Student: The target is a CENP-V/GFA domain-containing protein from the leotiomyceta fungi, possibly just one domain of it. Its sequence is MPEGGCFCGKTRYKYTGDVQAAATCHCRDCQKITGSAFSTNIIVPGDGFEVLGGNPKKHTVKADSGNQITSNFCPECGSTMWREGDTFGTAKVIKVGTLDDPKALNDAKPGVELYAPERVNWVKPVDGAGQKQGMPDSQAV

The starting design is an 86-residue minibinder: QHHDYDDDIQLVETALRMFREFRSGKASKQEIILFLIFMRANHPDFREIAAILMAAIQEGDEEAADRAEEALERFLRRLEEERRRQ

A model of the two together, with the target as the first chain:
Amino acid sequence: MPEGGCFCGKTRYKYTGDVQAAATCHCRDCQKITGSAFSTNIIVPGDGFEVLGGNPKKHTVKADSGNQITSNFCPECGSTMWREGDTFGTAKVIKVGTLDDPKALNDAKPGVELYAPERVNWVKPVDGAGQKQGMPDSQAV
Amino acid sequence: QHHDYDDDIQLVETALRMFREFRSGKASKQEIILFLIFMRANHPDFREIAAILMAAIQEGDEEAADRAEEALERFLRRLEEERRRQ
Repeated sequence: MPEGGCFCGKTRYKYTGDVQAAATCHCRDCQKITGSAFSTNIIVPGDGFEVLGGNPKKHTVKADSGNQITSNFCPECGSTMWREGDTFGTAKVIKVGTLDDPKALNDAKPGVELYAPERVNWVKPVDGAGQKQGMPDSQAV
Repeated sequence: QHHDYDDDIQLVETALRMFREFRSGKASKQEIILFLIFMRANHPDFREIAAILMAAIQEGDEEAADRAEEALERFLRRLEEERRRQ
């Protein structure tokens, strides 16, 4: 069962089941959340996702649509580990860099890039990945 | 009161195109799965059809894929008929 956690080790989680997709997101929110040019994510089934230790803190925002998106982070060290909410149904969106397996980032080559027009001009598109205007239901670039 | 079926029809047409591209090997499984996760979560009228397509993709057999594609085509025809009746 794949496990992950925060930088300080106090917050721990696991997921079960197959990775449904690997994606980058270049939107402004993801840039702010990660302090990076884009986020790296896997989408996993919510069934079998568990907090194994610690007390993750939640921060919820409401889109203009009324849908809620919640970031789960360690209150001690600040690591954002997964996002969830109505926008994703029951699925969990895990920040791949918080997984324990040192191969996890290499294994999570994106199949999709979200908000591709917002990609900074010094980062190249991932070869073979679908390039989306915005969220997963948007048109291709 | 009129429902704007044009947006709904466009979404279903996109789903059908992406499902066919997946079946022909022109698009990755990840791309269609992520589309369907979002479709199911954000478009309540499409929840059932998205689940049917997701199940067919996981089963991986051509009979399931044929049934799912036919279900999507029927759903599209229903939306087109409803638009005409407005």

Where does it sit on the target?

Tutor: It lies across strands carrying target residues Q20, A21, A22, I43 and V112, and against loops around T87, G111 and M135 to Q139. The binder's second helix supplies most of the contacts. All structures and binding effects here come from computer models and their scoring, not from measurement.

Student: In that helix, binder L34 packs against target I43, V112 and P136. What does L34->Y do?

Tutor: The mutant ranks about level with the starting design, which remains our baseline, the best design so far. Tyrosine keeps target I43 and P136 and trades V112 for A21, A23 and L114, while binder E31 gains a salt bridge to target K132. This hydrophobic patch seems to accept a larger ring without rewarding it.

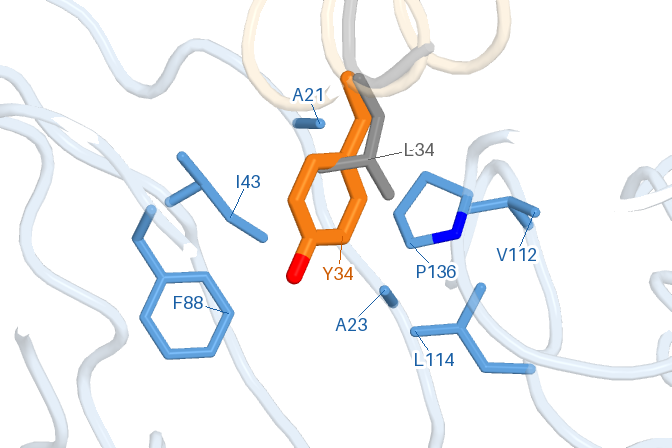
L34->Y beside target I43, V112, L114 and P136, with the old side chain gray, the new one orange and target residues blue. Each close-up shows one of several predicted models, with close polar atoms joined by dashes; the description keeps to bonds found in a majority of the models.

Student: Binder F38 rests on target T87, M135 and P136, and binder N42 hydrogen-bonds to target N67 and the T87 backbone. How about F38->I/N42->V?

Tutor: Predicted binding is weaker. Isoleucine loses M135, and valine, whose side chain cannot hydrogen-bond, only grazes T87. The E31 salt bridge appears again, but binder T14 and H43 lose their bonds to target Q139 and D137. Either the smaller side chain at 38 or the missing amide at 42 could be responsible.

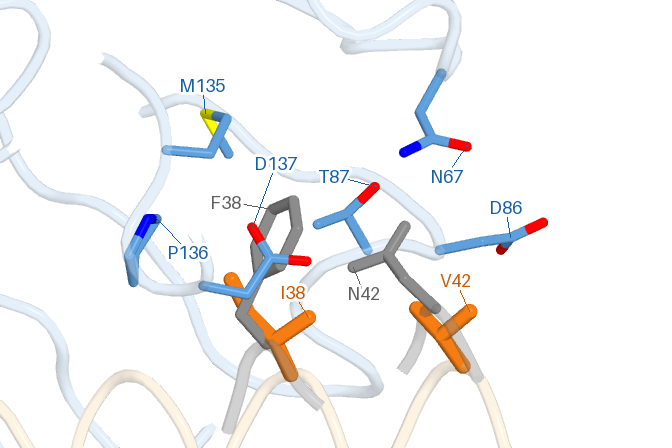
F38->I/N42->V with target N67, T87, M135 and P136.

Student: Binder S28, in a loop, brushes target G111, and binder I37 leans on target Q20. What happens with S28->Q/I37->E?

Tutor: It ranks worse. Both new residues form hydrogen bonds, Q28 to the target G128 backbone and E37 to Q20, but binder Q30 loses its bond to the G111 backbone. Exposed hydrogen bonds compete with water, so they may not repay the lost nonpolar packing.

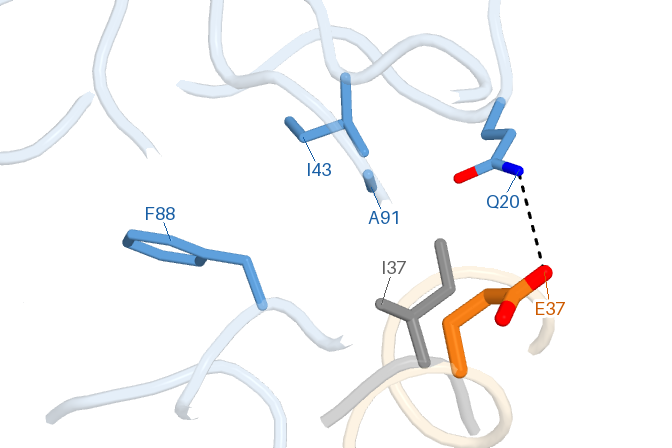
I37->E near target Q20, I43 and F88.

Student: Consider T14->I/Q30->L/I33->K. Binder T14, in the first helix, bonds to target Q139. Q30 packs on target A21 and G111 and bonds to the A22 and G111 backbones, and I33 contacts target Q20.

Tutor: The modelled interaction gets far weaker. I14 touches Q139 without a hydrogen bond, L30 keeps only A21, and K33 hardly reaches Q20, though binder M18 gains contact with target K132. Leaving the target's backbone groups without a partner at position 30 is a plausible cost, but three mutations share the result.

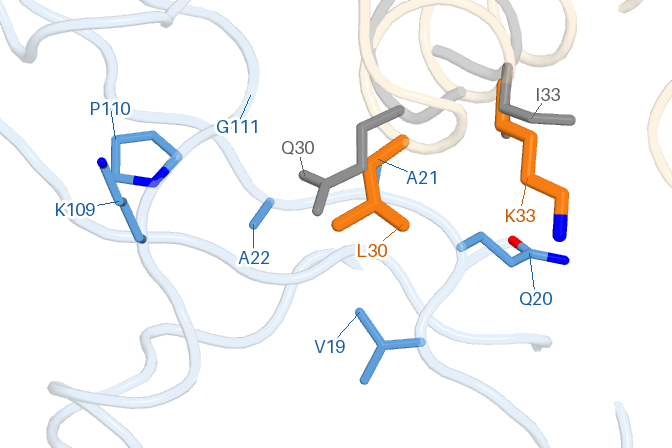
Q30->L/I33->K with target Q20, A21, A22 and G111.

Student: Binder A41 just skims the target loop from D86 to G89, next to N42 and its bonds to N67 and T87. What about A41->H/N42->D?

Tutor: That pair is predicted to destabilize the complex. Neither new residue holds a steady contact. Binder L34 and I37 pick up target L114 and I43, while T14 loses its bond and Q30 some of its contacts. Histidine may be too bulky here, and aspartate lacks asparagine's hydrogen-bond donor and brings a negative charge near target D86.

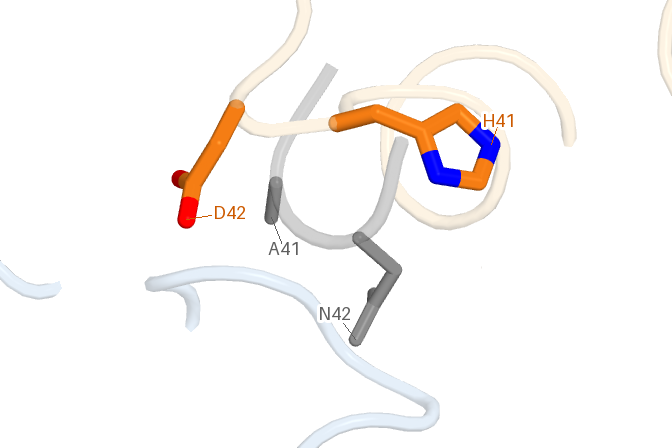
A41->H/N42->D, with the old binder overlaid on the new pose and no target residue near enough to draw.

Student: Binder E31 touches target V112. How does E31->Y fare?

Tutor: Predicted binding is stronger, and this mutant becomes the baseline. Tyrosine keeps V112 and extends to target G130 and K132. Binder Q10 and M18 gain contacts with target Q139 and K132, although Q30 loses its bond to G111. The ring probably offers a broad surface for the valine and the nonpolar stem of the lysine.

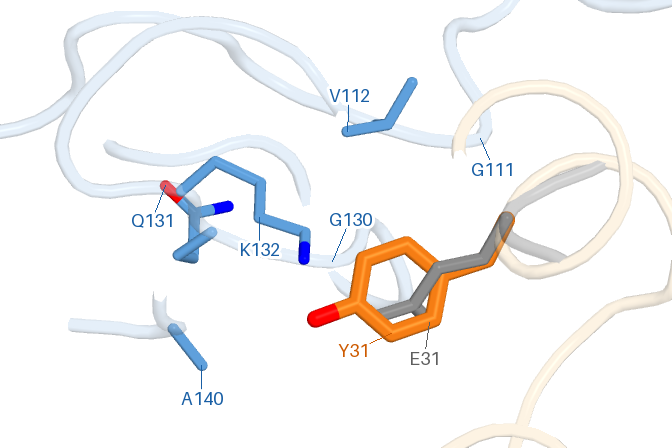
E31->Y with target V112, G130 and K132.

Student: Now binder Q30 contacts target A21 and bonds to the A22 backbone, and binder F35 lies against target D137. What does Q30->S/F35->T give?

Tutor: It ranks below the baseline. Serine keeps both contacts and adds G111, and binder S28 bonds to the G111 backbone. Threonine gives up D137 for a bond to the target P136 backbone. Among other shifts, binder R17 loses a bond to target Q139, and F38 leaves target F88. Since serine preserves its predecessor's contacts, I suspect the loss of bulk at 35, though this pair cannot establish that.

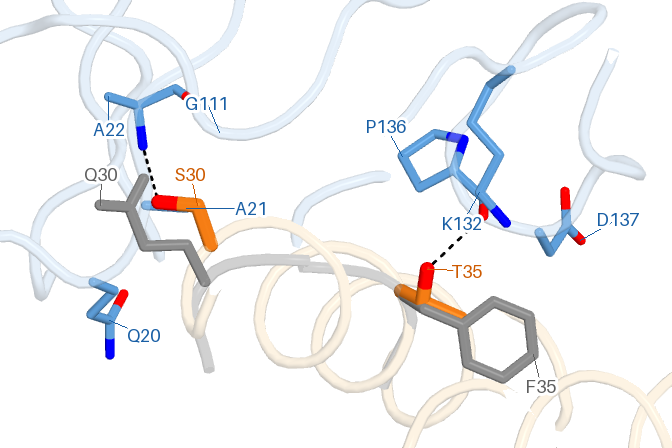
Q30->S/F35->T with target A21, A22, G111, P136 and D137.

Student: Take T14->M/F38->Y/H43->Y. Binder T14 bonds to target Q139, and F38 currently covers target T87, F88 and M135 to D137. H43, in the loop after the second helix, bonds to D137.

Tutor: This mutant is predicted to bind better, so all three mutations join the baseline. M14 lies along target D137, S138 and Q139. Y38 keeps the phenylalanine's contacts, and Y43 both bonds to D137 and packs against it. Binder Q30 regains its G111 bond, while Q10 and R17 let go of Q139 and L34 leaves target A21. Fuller coverage of the D137 loop may explain the gain, but no single mutation can be credited.

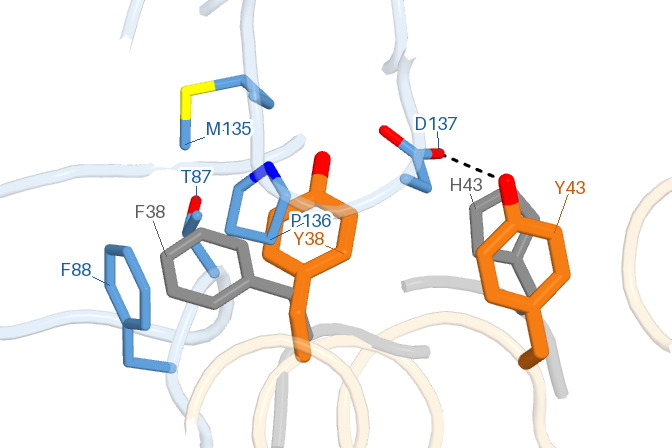
F38->Y/H43->Y with target T87, F88, M135, P136 and D137.

Student: Back to binder F35, against target D137. What about F35->M alone?

Tutor: Predicted binding is essentially unchanged, and the baseline keeps F35. Methionine packs on D137 too, which suggests that a sizeable nonpolar side chain serves here without being aromatic.

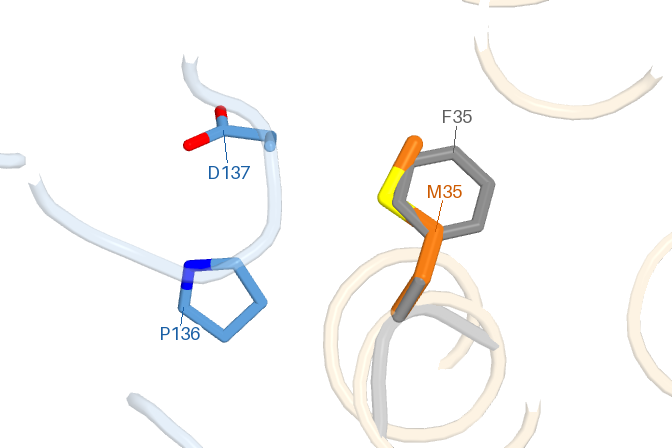
F35->M beside target P136 and D137.

Student: And Q30->S/A65->L? Binder Q30 again touches target A21 and G111 and bonds to the A22 and G111 backbones. A65, in the fourth helix, has no steady target contact.

Tutor: The modelled interaction gets stronger, and the baseline takes both mutations. S30 keeps the packing and the A22 bond, while binder S28 takes over bonding to the G111 backbone. Two short hydroxyl side chains may suit this exposed backbone well. L65 stays off the target, so any effect it has would be indirect, perhaps through the binder's fold. Serine also appeared in the losing pair with F35->T, so its own contribution remains uncertain.

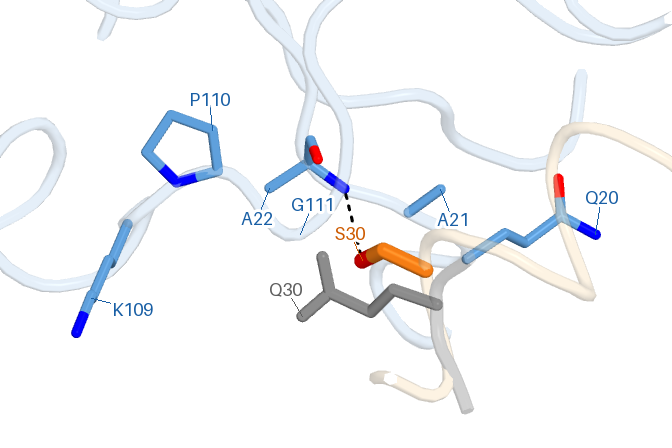
Q30->S with target A21, A22 and G111.

Student: Binder I33 packs against target Q20. Does I33->M change anything?

Tutor: It ranks about the same, so I33 stays. Methionine makes the same contact, and either nonpolar side chain seems adequate.

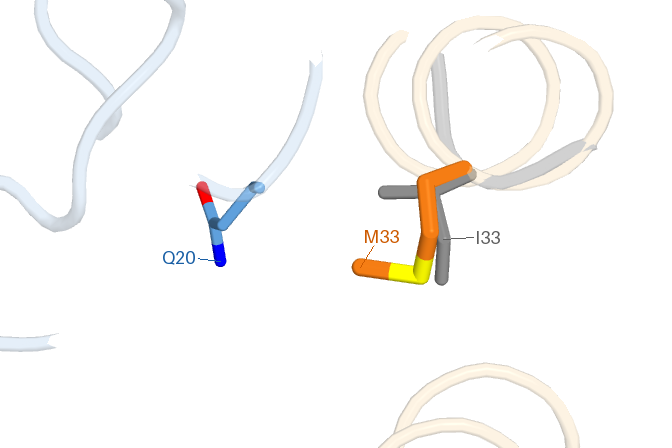
I33->M beside target Q20.

Student: Neither binder M39, in the second helix, nor D66, in the fourth, steadily touches the target. What comes of M39->H/D66->S?

Tutor: Predicted binding is much weaker. H39 now contacts target D137, and binder L34 regains A21, while S66 remains off the interface. However, binder M14 loses target D137 and Q139, and M18 loses K132. One of the mutations may disturb how the first helix sits against the target.

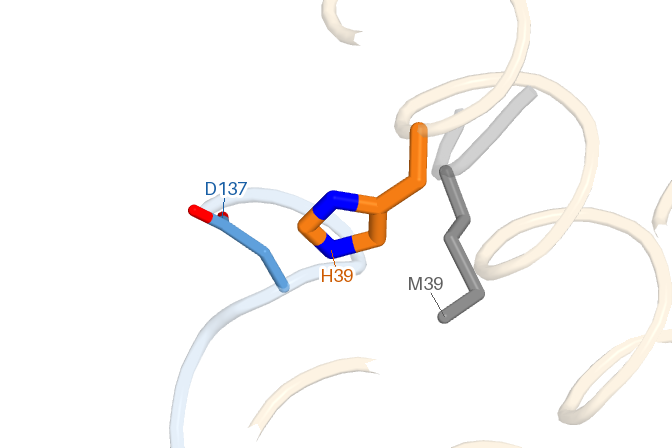
M39->H beside target D137.

Student: Binder E59, in the third helix, also lacks a steady target contact. What about reversing its charge with E59->R?

Tutor: The ranking hardly moves, and the baseline stands. Arginine finds no target partner either, so the charge here appears to matter little.

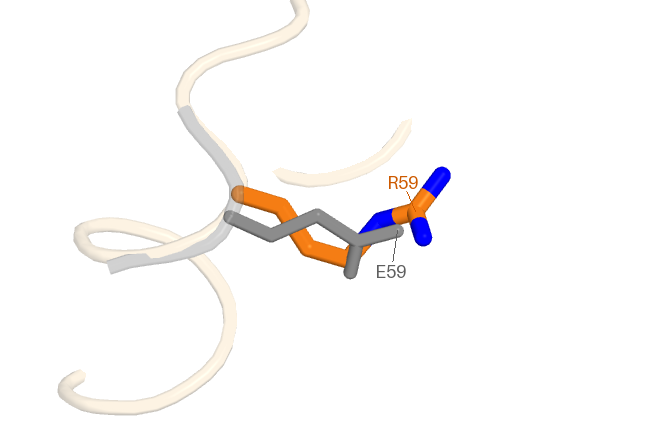
E59->R, with no target residue close enough to be shown.

Student: How about H2->N/K29->R/Q58->E? They sit in the binder's opening loop, second helix and third helix, all without steady target contacts.

Tutor: The mutant is predicted to bind about as well as the baseline and is not kept. The new residues likewise make no lasting contact, although binder S28 adds packing on target G111. These polar swaps away from the contact surface seem tolerated.

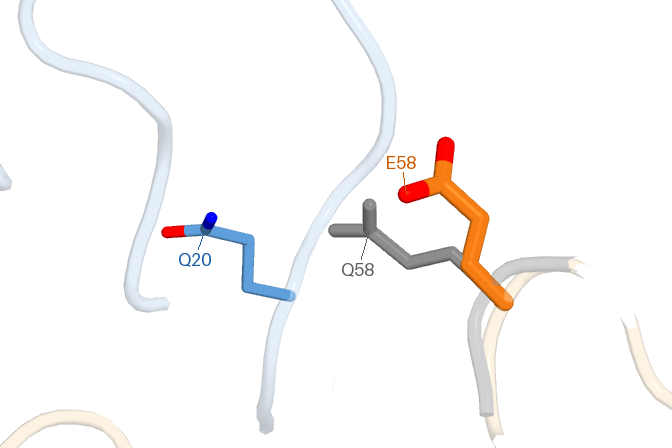
Q58->E, with target Q20 shown.

Student: What if we pair I33->M/M39->H? In the baseline, binder I33 touches target Q20, and M39 has no steady partner on the target.

Tutor: It ranks far worse. M33 keeps Q20, H39 meets D137, and binder S28 packs on G111. Once more, binder M14 loses D137 and Q139, and M18 loses K132. Because I33->M was neutral alone and both H39 mutants lose the same contacts, M39->H is the likely cause. Methionine may support the packing that positions the first helix, or histidine may intrude at D137.

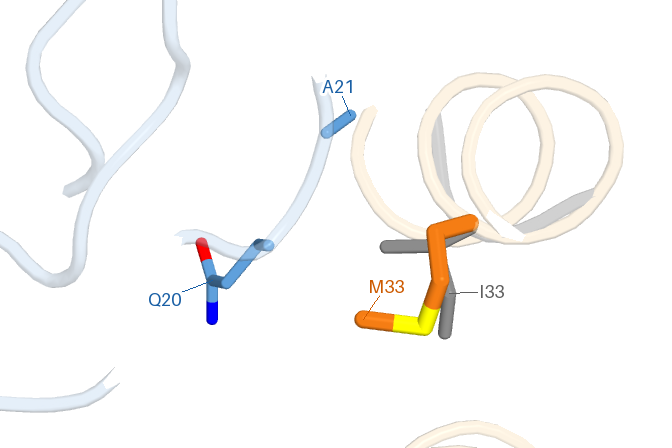
I33->M near target Q20 and A21.

Student: Binder V12 and A51, in the first and third helices, make no steady target contact. What does V12->A/A51->S do?

Tutor: The modelled interaction stays about as strong, so the baseline is retained. Neither replacement engages the target, and the binder appears to absorb these small changes.

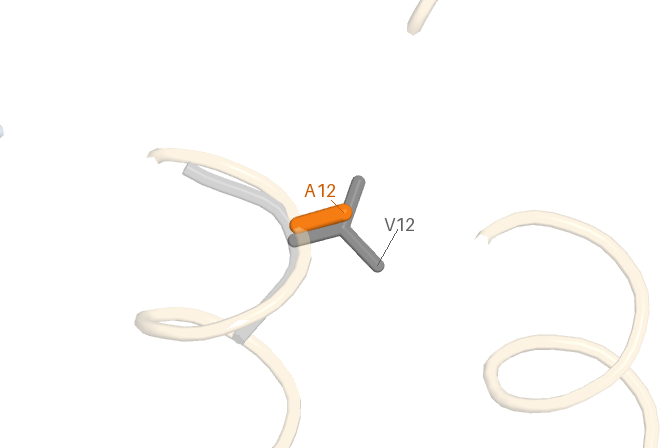
V12->A, with no target residue within drawing range.

Student: Which design is best overall?

Tutor: The one carrying T14->M/Q30->S/E31->Y/F38->Y/H43->Y/A65->L. It ranks far better than the start, and its predicted interface is confident. Its sequence is QHHDYDDDIQLVEMALRMFREFRSGKASKSYIILFLIYMRANYPDFREIAAILMAAIQEGDEEALDRAEEALERFLRRLEEERRRQ

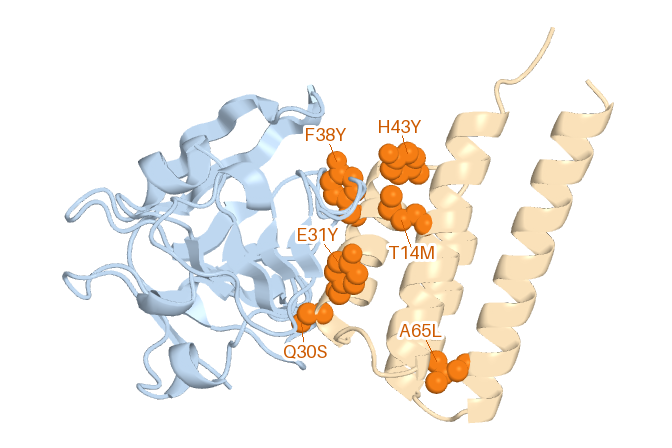
The whole final complex, with the target pale blue, the binder pale orange and side chains that differ from the start as orange spheres.

Student: So what does this target want from a binder?

Tutor: The predictions favor a largely nonpolar second helix with hydrogen bonds at both ends. Binder L34 sits centrally on target I43, F88, V112, L114 and P136, with I33 and I37 against Q20. Tyrosine at 31, covering target V112, G130 and K132, is the one gain traced to a single mutation.

At one end, the favored design uses binder S28 and S30 to bond to the target G111 and A22 backbones. At the other, it keeps a small A41 against target F88 and the N42 amide for N67 and T87. Binder F35, Y38, Y43 and M14 cover the target loop around D137 with large side chains, and M18 reaches K132.

The predictions argue most clearly against histidine at 39, even though it adds a contact. With less certainty, since these mutations came in groups, they also disfavor removing hydrogen bonding at 30, replacing N42, shrinking 35 or 38, enlarging 41, and putting a charge at 33 or 37.